Fitting a helical minibinder to a bacterial PD(D/E)XK endonuclease domain

The target, a bacterial protein containing a PD(D/E)XK endonuclease domain, has this sequence: MPHALEIKYGLTAQELLDAIDRRFRLKVALEGAVAEVQFERKLRIASREGWLTNYESHDVDGMHDFTVVTISGVTIRVEVKTIRNGAKPQVELQKTRAAKGDPSSRYYERDHFDVVAVCVGRFTGDWSQFRYVLVRELPSHRSHPNKLQVMNPIPEGEDTQPRWFSRFQDLIDAFTA

The starting binder has 74 residues: PPKTPEELAAMAADQREYDRLSREIQRKADAYRARQAALGPAADPGESRRQMDDILDLLAESLDVNEEMERRRQ

Predicted structure:
């Protein structure tokens, strides 16, 4: 009989223990760590299915979460996020902490990573569900053109501006097009 | 507006309980990993399941405390 948290987050007990480990090492919120474990599961499947040559998980403060190498040799840097609570799904794109004396250091540089992978489970109830967007299509911060806009709504569907994908493979195809 | 001394005490109590649960979760997770490493295939699956469930029960409690802490900040 699976534990209630296994049912809630759609992860095995071992995967939840992995999320706990990430939480303490990276000082991320638990649900952020759950999202990272869920996404890594997708990467393992994609690698087994021949979409990826390799991937690497990063656990260094200030680094993006995953580096993915496609079968064609293209490198993609992925940041994993969850949605915030609210009536409509939105992702908050900023770091947990600012550098001392520089509030804008909390904003992400546009060239820090290539893709945002957003777990939408808090909204849908299914923590294996993700939406994906290319960073190059995201708007810049109003006051800092080399930084990303912080609050980004996640529209329904895939015929959107910016384009949001439900399948990582479709995002890979768009990135390499 | 400024928090009353009573509100500050309640917030401190919640933080202490969250920290206590976090330490206990870490202790049990470390013990579980050490046990699994020491026993390998000899680890009894039923006992392994019970230990994981115990950790997950504490995690669920930790999530409840965190929700209360966030409510108090509003």
């Amino acid at each position: 009989m699976p534990h209630a948290l296994e049912i809630k987050y759609g992860l095995t007990a071992q995967e939840l223990l992995d999320a706990i480990d990430r939480r303490f090492r990276l000082k991320v919120a638990l649900e952020g760590a759950v999202a990272e474990v869920q996404f890594e599961r997708k990467l393992r499947i994609a690698s087994r299915e021949g979409w990826l040559t390799n991937y690497e998980s990063h656990d260094v403060d200030g680094m993006h979460d995953f580096t993915v190498v496609t079968i064609s040799g293209v490198t993609i840097r992925v940041e994993v996020k969850t949605i915030r609570n609210g009536a409509k799904p939105q992702v908050e794109l900023q770091k947990t902490r600012a550098a001392k004396g520089d509030p804008s250091s909390r904003y992400y540089e546009r060239d820090h990573f290539d893709v945002v992978a957003v777990c939408v489970g808090r909204f849908t109830g299914d923590w294996s569900q993700f939406r994906y967007v290319l960073v190059r299509e995201l708007p810049s911060h109003r006051s800092h053109p080399n930084k990303l806009q912080v609050m980004n709504p996640i529209p329904e569907g895939e015929d959107t501006q910016p384009r949001w994908f439900s399948r990582f493979q479709d995002l890979i195809d768009a990135f390499t097009a | 507006p400024p928090k009353t001394p009573e509100e500050l005490a309640a917030m401190a109590a919640d933080q202490r309980e969250y920290d206590r649960l976090s330490r206990e979760i870490q202790r049990k997770a470390d013990a579980y990993r050490a046990r699994q490493a020491a026993l390998g295939p000899a680890a009894d699956p039923g006992e392994s399941r019970r230990q994981m469930d115990d950790i997950l029960d504490l995690l669920a409690e930790s999530l409840d405390v965190n929700e209360e802490m966030e409510r108090r900040r509003q």

The site lies near the target's N-terminus and is mostly helical. Target residues Leu5, Tyr9, Ala13, Leu16, Leu17, Ile20, Phe24 and Leu30 form a largely nonpolar surface, accompanied by the polar His3, Glu6 and Arg23. The binder's first helix meets Leu17, Ile20, Arg23 and Phe24, while its second covers the ground from His3 and Glu6 to Leu30.

All structures and binding effects here are model predictions, untested in the laboratory. Each round mutates the best design so far, the incumbent, and is compared with it.

Round one makes L56A in the second helix, where binder Leu56 lies against the target's His3, Ala13 and Leu16. Predicted affinity decreases, and the mutation is dropped. The binder adopts a different pose, with Ala56 beside target Ala19, Arg22 and Arg23. A methyl group probably fills too little of the leucine's space to hold the original arrangement.

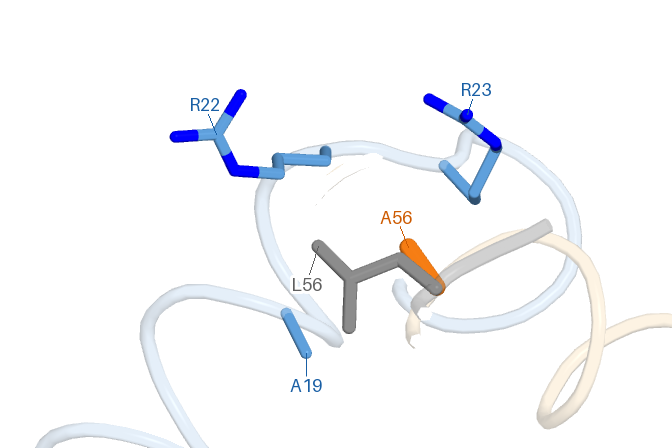
L56A near target Ala19, Arg22 and Arg23, with the old binder overlaid on the new pose (old side chain gray, new one orange, target residues blue). Throughout, dashed lines are the polar contacts of just the one model drawn; the discussion ignores those that don't recur across predictions.

Round two, Y18F, removes the hydroxyl from a first-helix tyrosine that hydrogen-bonds to target Arg23. The variant ranks about the same, so the starting design stays. Phe18 still rests against Arg23, suggesting that an aromatic ring beside the arginine can do without the hydrogen bond.

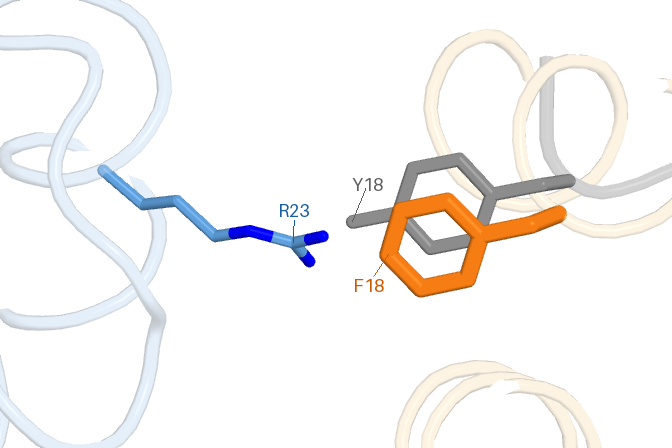
Y18F beside target Arg23.

In round three, L56E puts a carboxylate where the binder's leucine meets target His3, Ala13 and Leu16. It ranks far worse, and the model cannot place the binder reliably. The likely cost is stripping water from a charge on a mostly nonpolar patch, with the target's acidic Glu6 nearby.

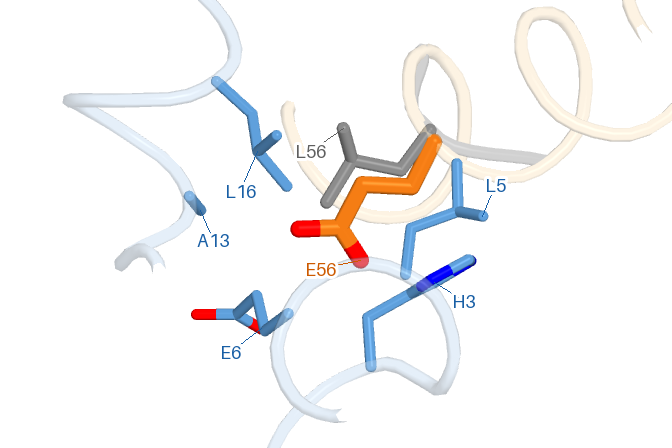
L56E overlaid on the incumbent's pose, with target His3, Glu6, Ala13 and Leu16.

Round four tries M52V, shortening a second-helix residue that covers target Ala13 and Leu17. Predicted affinity increases, and this variant becomes the incumbent. Val52 only grazes those residues. Elsewhere, binder Ser22 gains a hydrogen bond to target Arg23, and binder Leu56 loses touch with Ala13. A small change in seating may be responsible, since the valine's own contacts do not explain the gain.

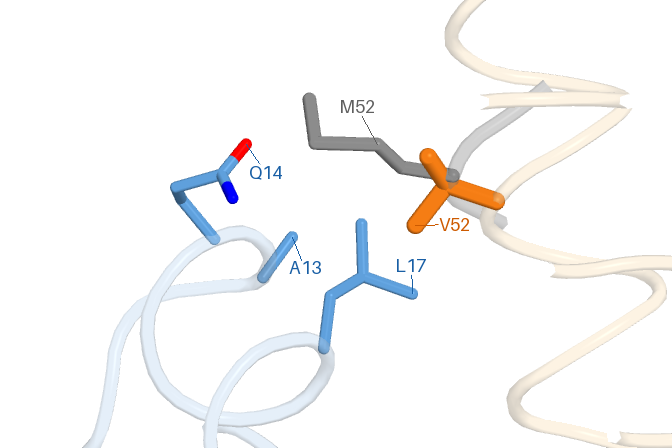
M52V with target Ala13, Gln14 and Leu17.

Round five brings Y18R, replacing the binder tyrosine that both leans on target Arg23 and hydrogen-bonds to it. This design ranks worse and is set aside. Arg18 makes only faint contact with Arg23. Taken with the phenylalanine result, this suggests that a neutral ring suits the target's positive charge better than another positive charge does.

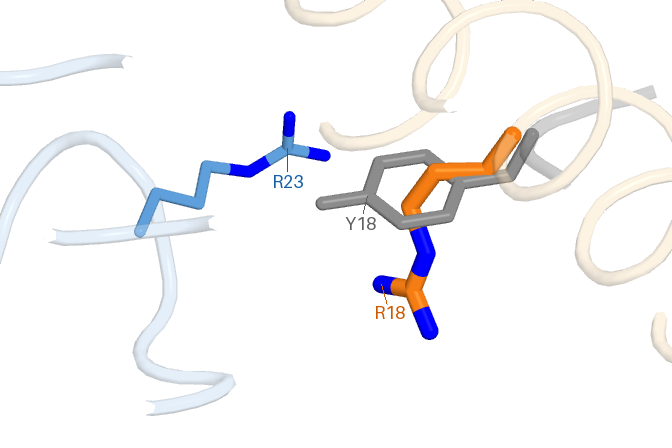
Y18R beside target Arg23.

The mutation in round six is R49Q, at a second-helix arginine that forms a salt bridge with target Glu6. There is a large decrease in predicted affinity, and no dependable pose emerges. Glutamine can donate hydrogen bonds but is shorter and uncharged, so the ion pair itself probably matters.

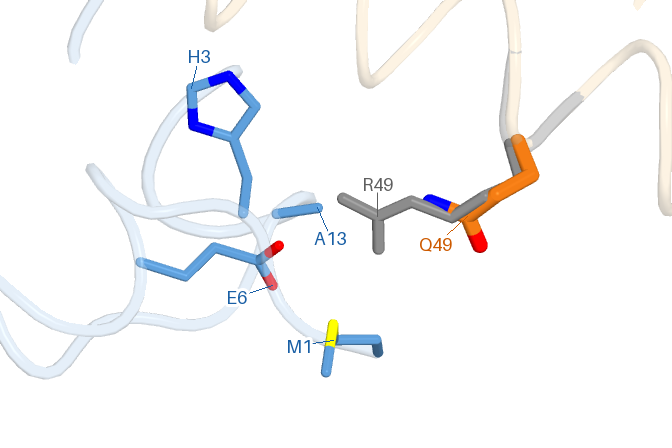
R49Q overlaid on the incumbent's pose, with target Met1, His3, Glu6 and Ala13.

Round seven combines S22E and L63I. Binder Ser22 hydrogen-bonds to target Arg23 and touches Phe24, while binder Leu63 sits against target Leu5, Tyr9 and Leu30. The pair ranks better and joins Val52 in the new incumbent. Ile63 keeps the same nonpolar partners, and Glu22 has no consistent contact in this model. Binder Tyr32 gains a hydrogen bond to target Gln14, binder Asp57 a backbone hydrogen bond with target His3, and binder Glu67 a salt bridge to target Lys8. These may reflect a better overall fit, but neither mutation can be credited alone.

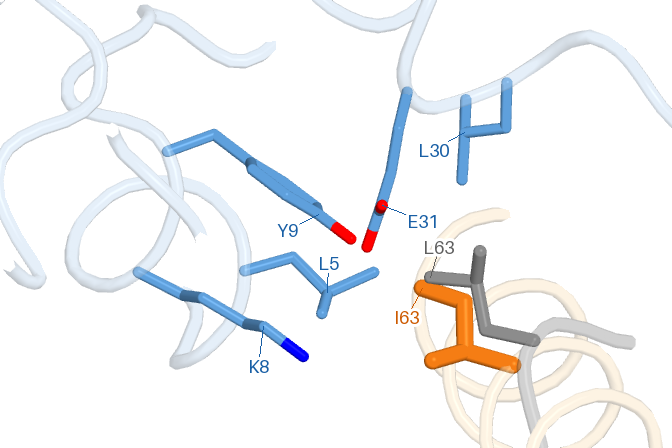
L63I with target Leu5, Lys8, Tyr9 and Leu30.

Round eight pairs Y32D with E67Q. In the first helix, Tyr32 covers target Leu17 and hydrogen-bonds to Gln14; in the second, Glu67 bridges to target Lys8 but also lies near the like-charged Glu31. The variant ranks far worse, with its placement left uncertain. Exchanging a ring for a charge beside Leu17 could be costly, as could losing the salt bridge, and the round cannot separate them.

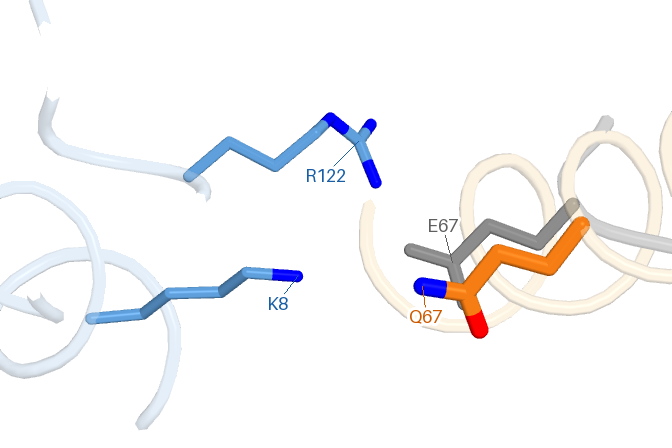
E67Q overlaid on the incumbent's pose, with target Lys8 and Arg122.

In round nine, A60S adds a hydroxyl to the second-helix alanine that touches target Leu5. Predicted affinity decreases sharply, and the model finds no convincing complex. A hydroxyl pressed against leucine may lack a hydrogen-bond partner, and serine also favors a helix less than alanine does.

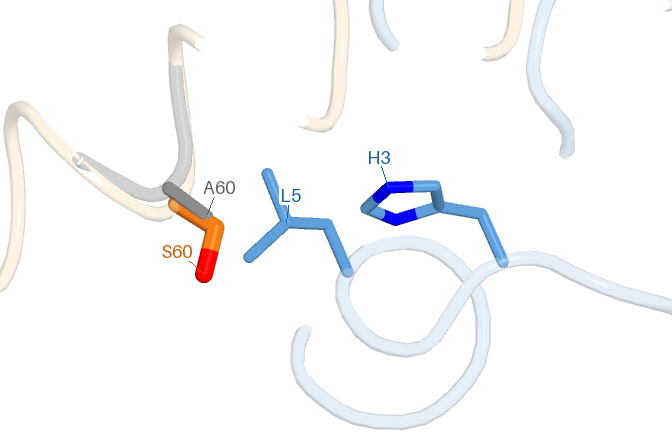
A60S overlaid on the incumbent's pose, with target His3 and Leu5.

Round ten introduces V52W and L59I. Binder Val52 brushes target Ala13, Gln14 and Leu17, and binder Leu59 nestles among target Leu5, Ile20 and Leu30. The result ranks far worse and is discarded. The binder moves to another surface, where Trp52 meets target Pro89, Phe123, Thr124, Pro155 and Glu156 and hydrogen-bonds to the Ile154 backbone, and Ile59 meets Pro89, Gln90 and Pro153. The bulky indole or the isoleucine's altered branching, or both, may fit the original site poorly.

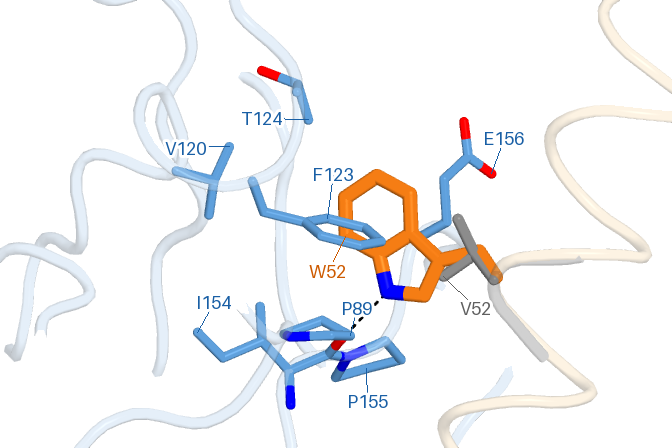
V52W near target Pro89, Phe123, Ile154 and Pro155, with the old binder overlaid on the new pose.

Round eleven, V52M, restores methionine in place of the valine that skims target Ala13, Gln14 and Leu17. Predicted affinity increases, giving a new incumbent that retains Glu22 and Ile63. Met52 again covers Ala13 and Leu17, although the hydrogen bond from binder Tyr32 to Gln14 and the backbone bond between binder Asp57 and His3 disappear. Because the opposite exchange helped in round four, longer reach cannot be the whole explanation. The preference here seems to depend on the residues at binder positions 22 and 63.

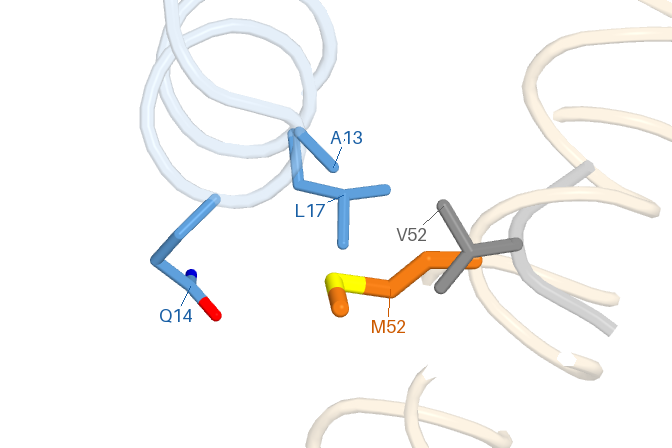
V52M with target Ala13, Gln14 and Leu17.

Round twelve tests L56T, at the binder leucine that contacts target His3, Ala13 and Leu16. The design ranks far worse and has no trustworthy pose. Threonine is shorter and partly polar, so, like alanine and glutamate, it probably cannot supply the nonpolar bulk this patch needs.

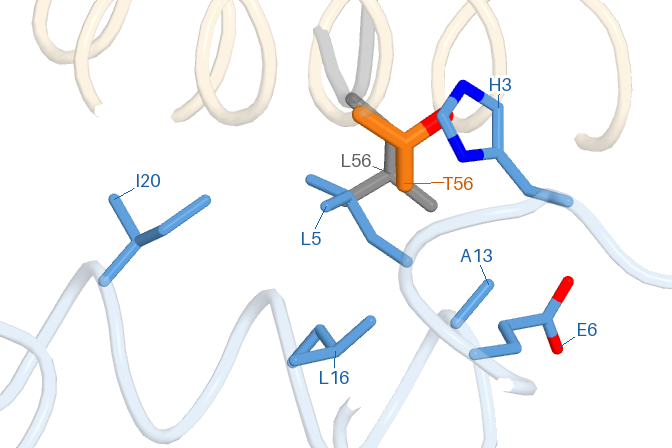
L56T overlaid on the incumbent's pose, with target His3, Ala13, Leu16 and Ile20.

Round thirteen makes Q26I and L56M together. Gln26, in the first helix, rests on target Phe24, and Leu56 on target His3, Ala13 and Leu16. Predicted affinity decreases greatly, so the incumbent stands. Both new side chains keep the old partners, and Met56 also reaches target Glu6. The contacts do not explain the loss; leucine's particular shape may matter, but Ile26 could equally be responsible.

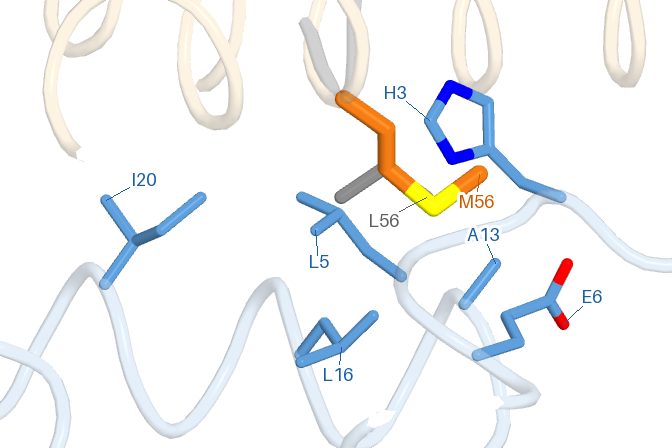
L56M with target His3, Glu6, Ala13 and Leu16.

In round fourteen, R49F puts an aromatic ring in place of the binder arginine paired with target Glu6. It ranks far worse, and the binder's position becomes unclear. Phenylalanine has bulk but, like glutamine, no charge to offer the carboxylate, which again points to the salt bridge.

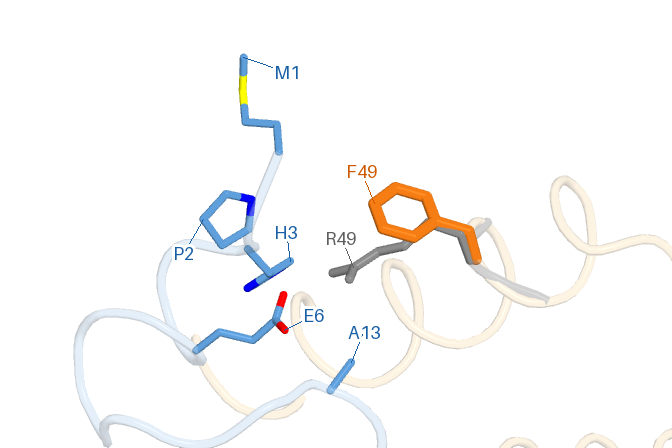
R49F overlaid on the incumbent's pose, with target Pro2, His3, Glu6 and Ala13.

Round fifteen joins R33S to R49I. In the incumbent, first-helix Arg33 lies against target Asp21 and forms a salt bridge with it, while Arg49 pairs with target Glu6. A large decrease in predicted affinity follows, without a reliable pose. Neither replacement can form an ion pair. Since other substitutions of Arg49 are very damaging by themselves, the contribution of Arg33 remains unknown.

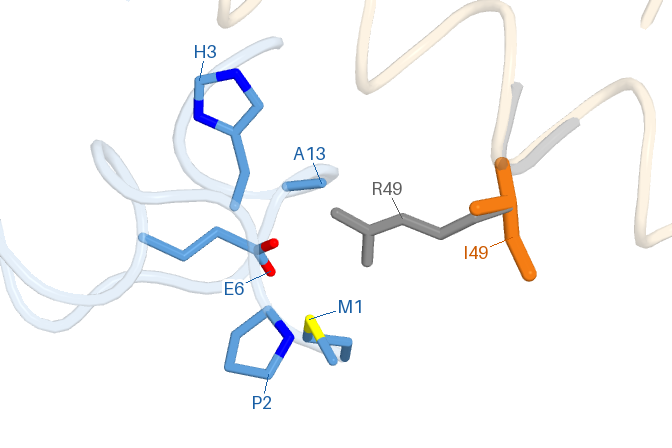
R49I overlaid on the incumbent's pose, with target Pro2, His3, Glu6 and Ala13.

Round sixteen applies Q26N and D57E, shortening the binder glutamine that touches target Phe24 and lengthening the aspartate that hydrogen-bonds to target His3. This variant ranks far worse, and the model does not settle on a placement. Both mutations preserve the functional group but shift it by one methylene, so reach may matter at either position or at both.

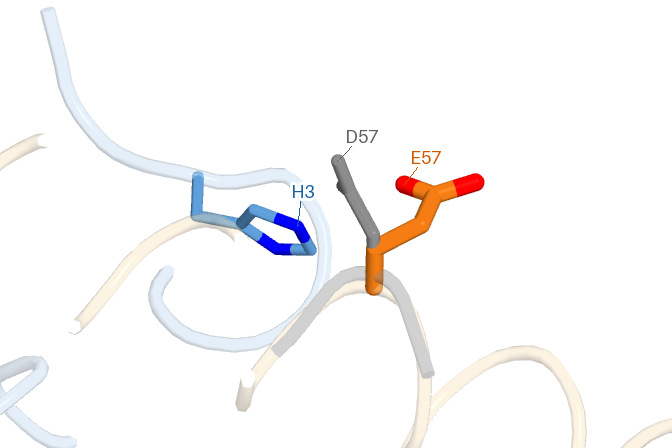
D57E overlaid on the incumbent's pose, with target His3.

Round seventeen makes M52I, at the binder methionine spanning target Ala13 and Leu17. Predicted affinity decreases, and methionine stays. Ile52 touches Ala13 but no longer Leu17; binder Tyr18 also loses its hydrogen bond to Arg23, and binder Leu56 its contact with Ala13. With Glu22 and Ile63 present, a flexible chain seems to fit better than either valine or isoleucine, which branch close to the backbone.

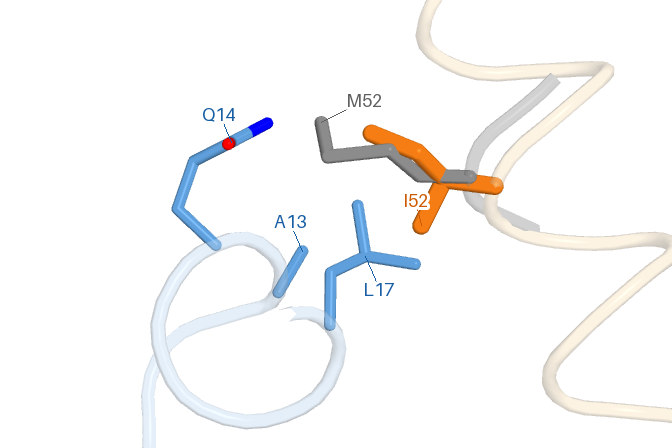
M52I with target Ala13, Gln14 and Leu17.

The best design overall is the incumbent from round eleven: PPKTPEELAAMAADQREYDRLEREIQRKADAYRARQAALGPAADPGESRRQMDDILDLLAESIDVNEEMERRRQ

It differs from the start only by S22E and L63I, yet ranks far better, and its interface is predicted with confidence. In this model, binder Glu22 forms a salt bridge with target Arg23 and touches Phe24, contacts not held steadily when it first appeared.

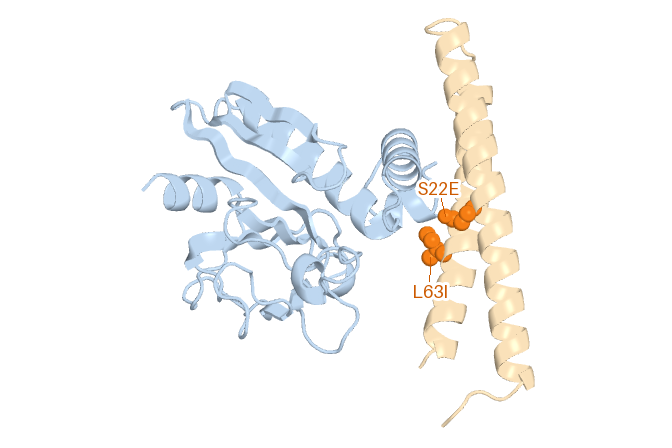
The whole final complex, with the target pale blue, the binder pale orange and the side chains that differ from the start as orange spheres.

For this target, the predictions favor a nonpolar face on the binder's second helix, bordered by matched charges. The clearest preferences are leucine at 56 over target His3, Ala13 and Leu16, alanine at 60 against Leu5, and arginine at 49 opposite Glu6. Binder position 18 accepts tyrosine or phenylalanine beside Arg23. Glu22 and Ile63 are favored as a pair, and in their company methionine is preferred at 52, across Ala13 and Leu17.

The rest of the modelled interface is less directly tested. Binder Ile25, Gln26, Tyr32, Ile55 and Leu59 cover the target's nonpolar surface, while Arg33, Asp57 and Glu67 pair with target Asp21, His3 and Lys8, respectively. The predictions argue against a small or polar residue at 56, a hydroxyl at 60, an uncharged residue at 49 and an arginine at 18, facing the target's own.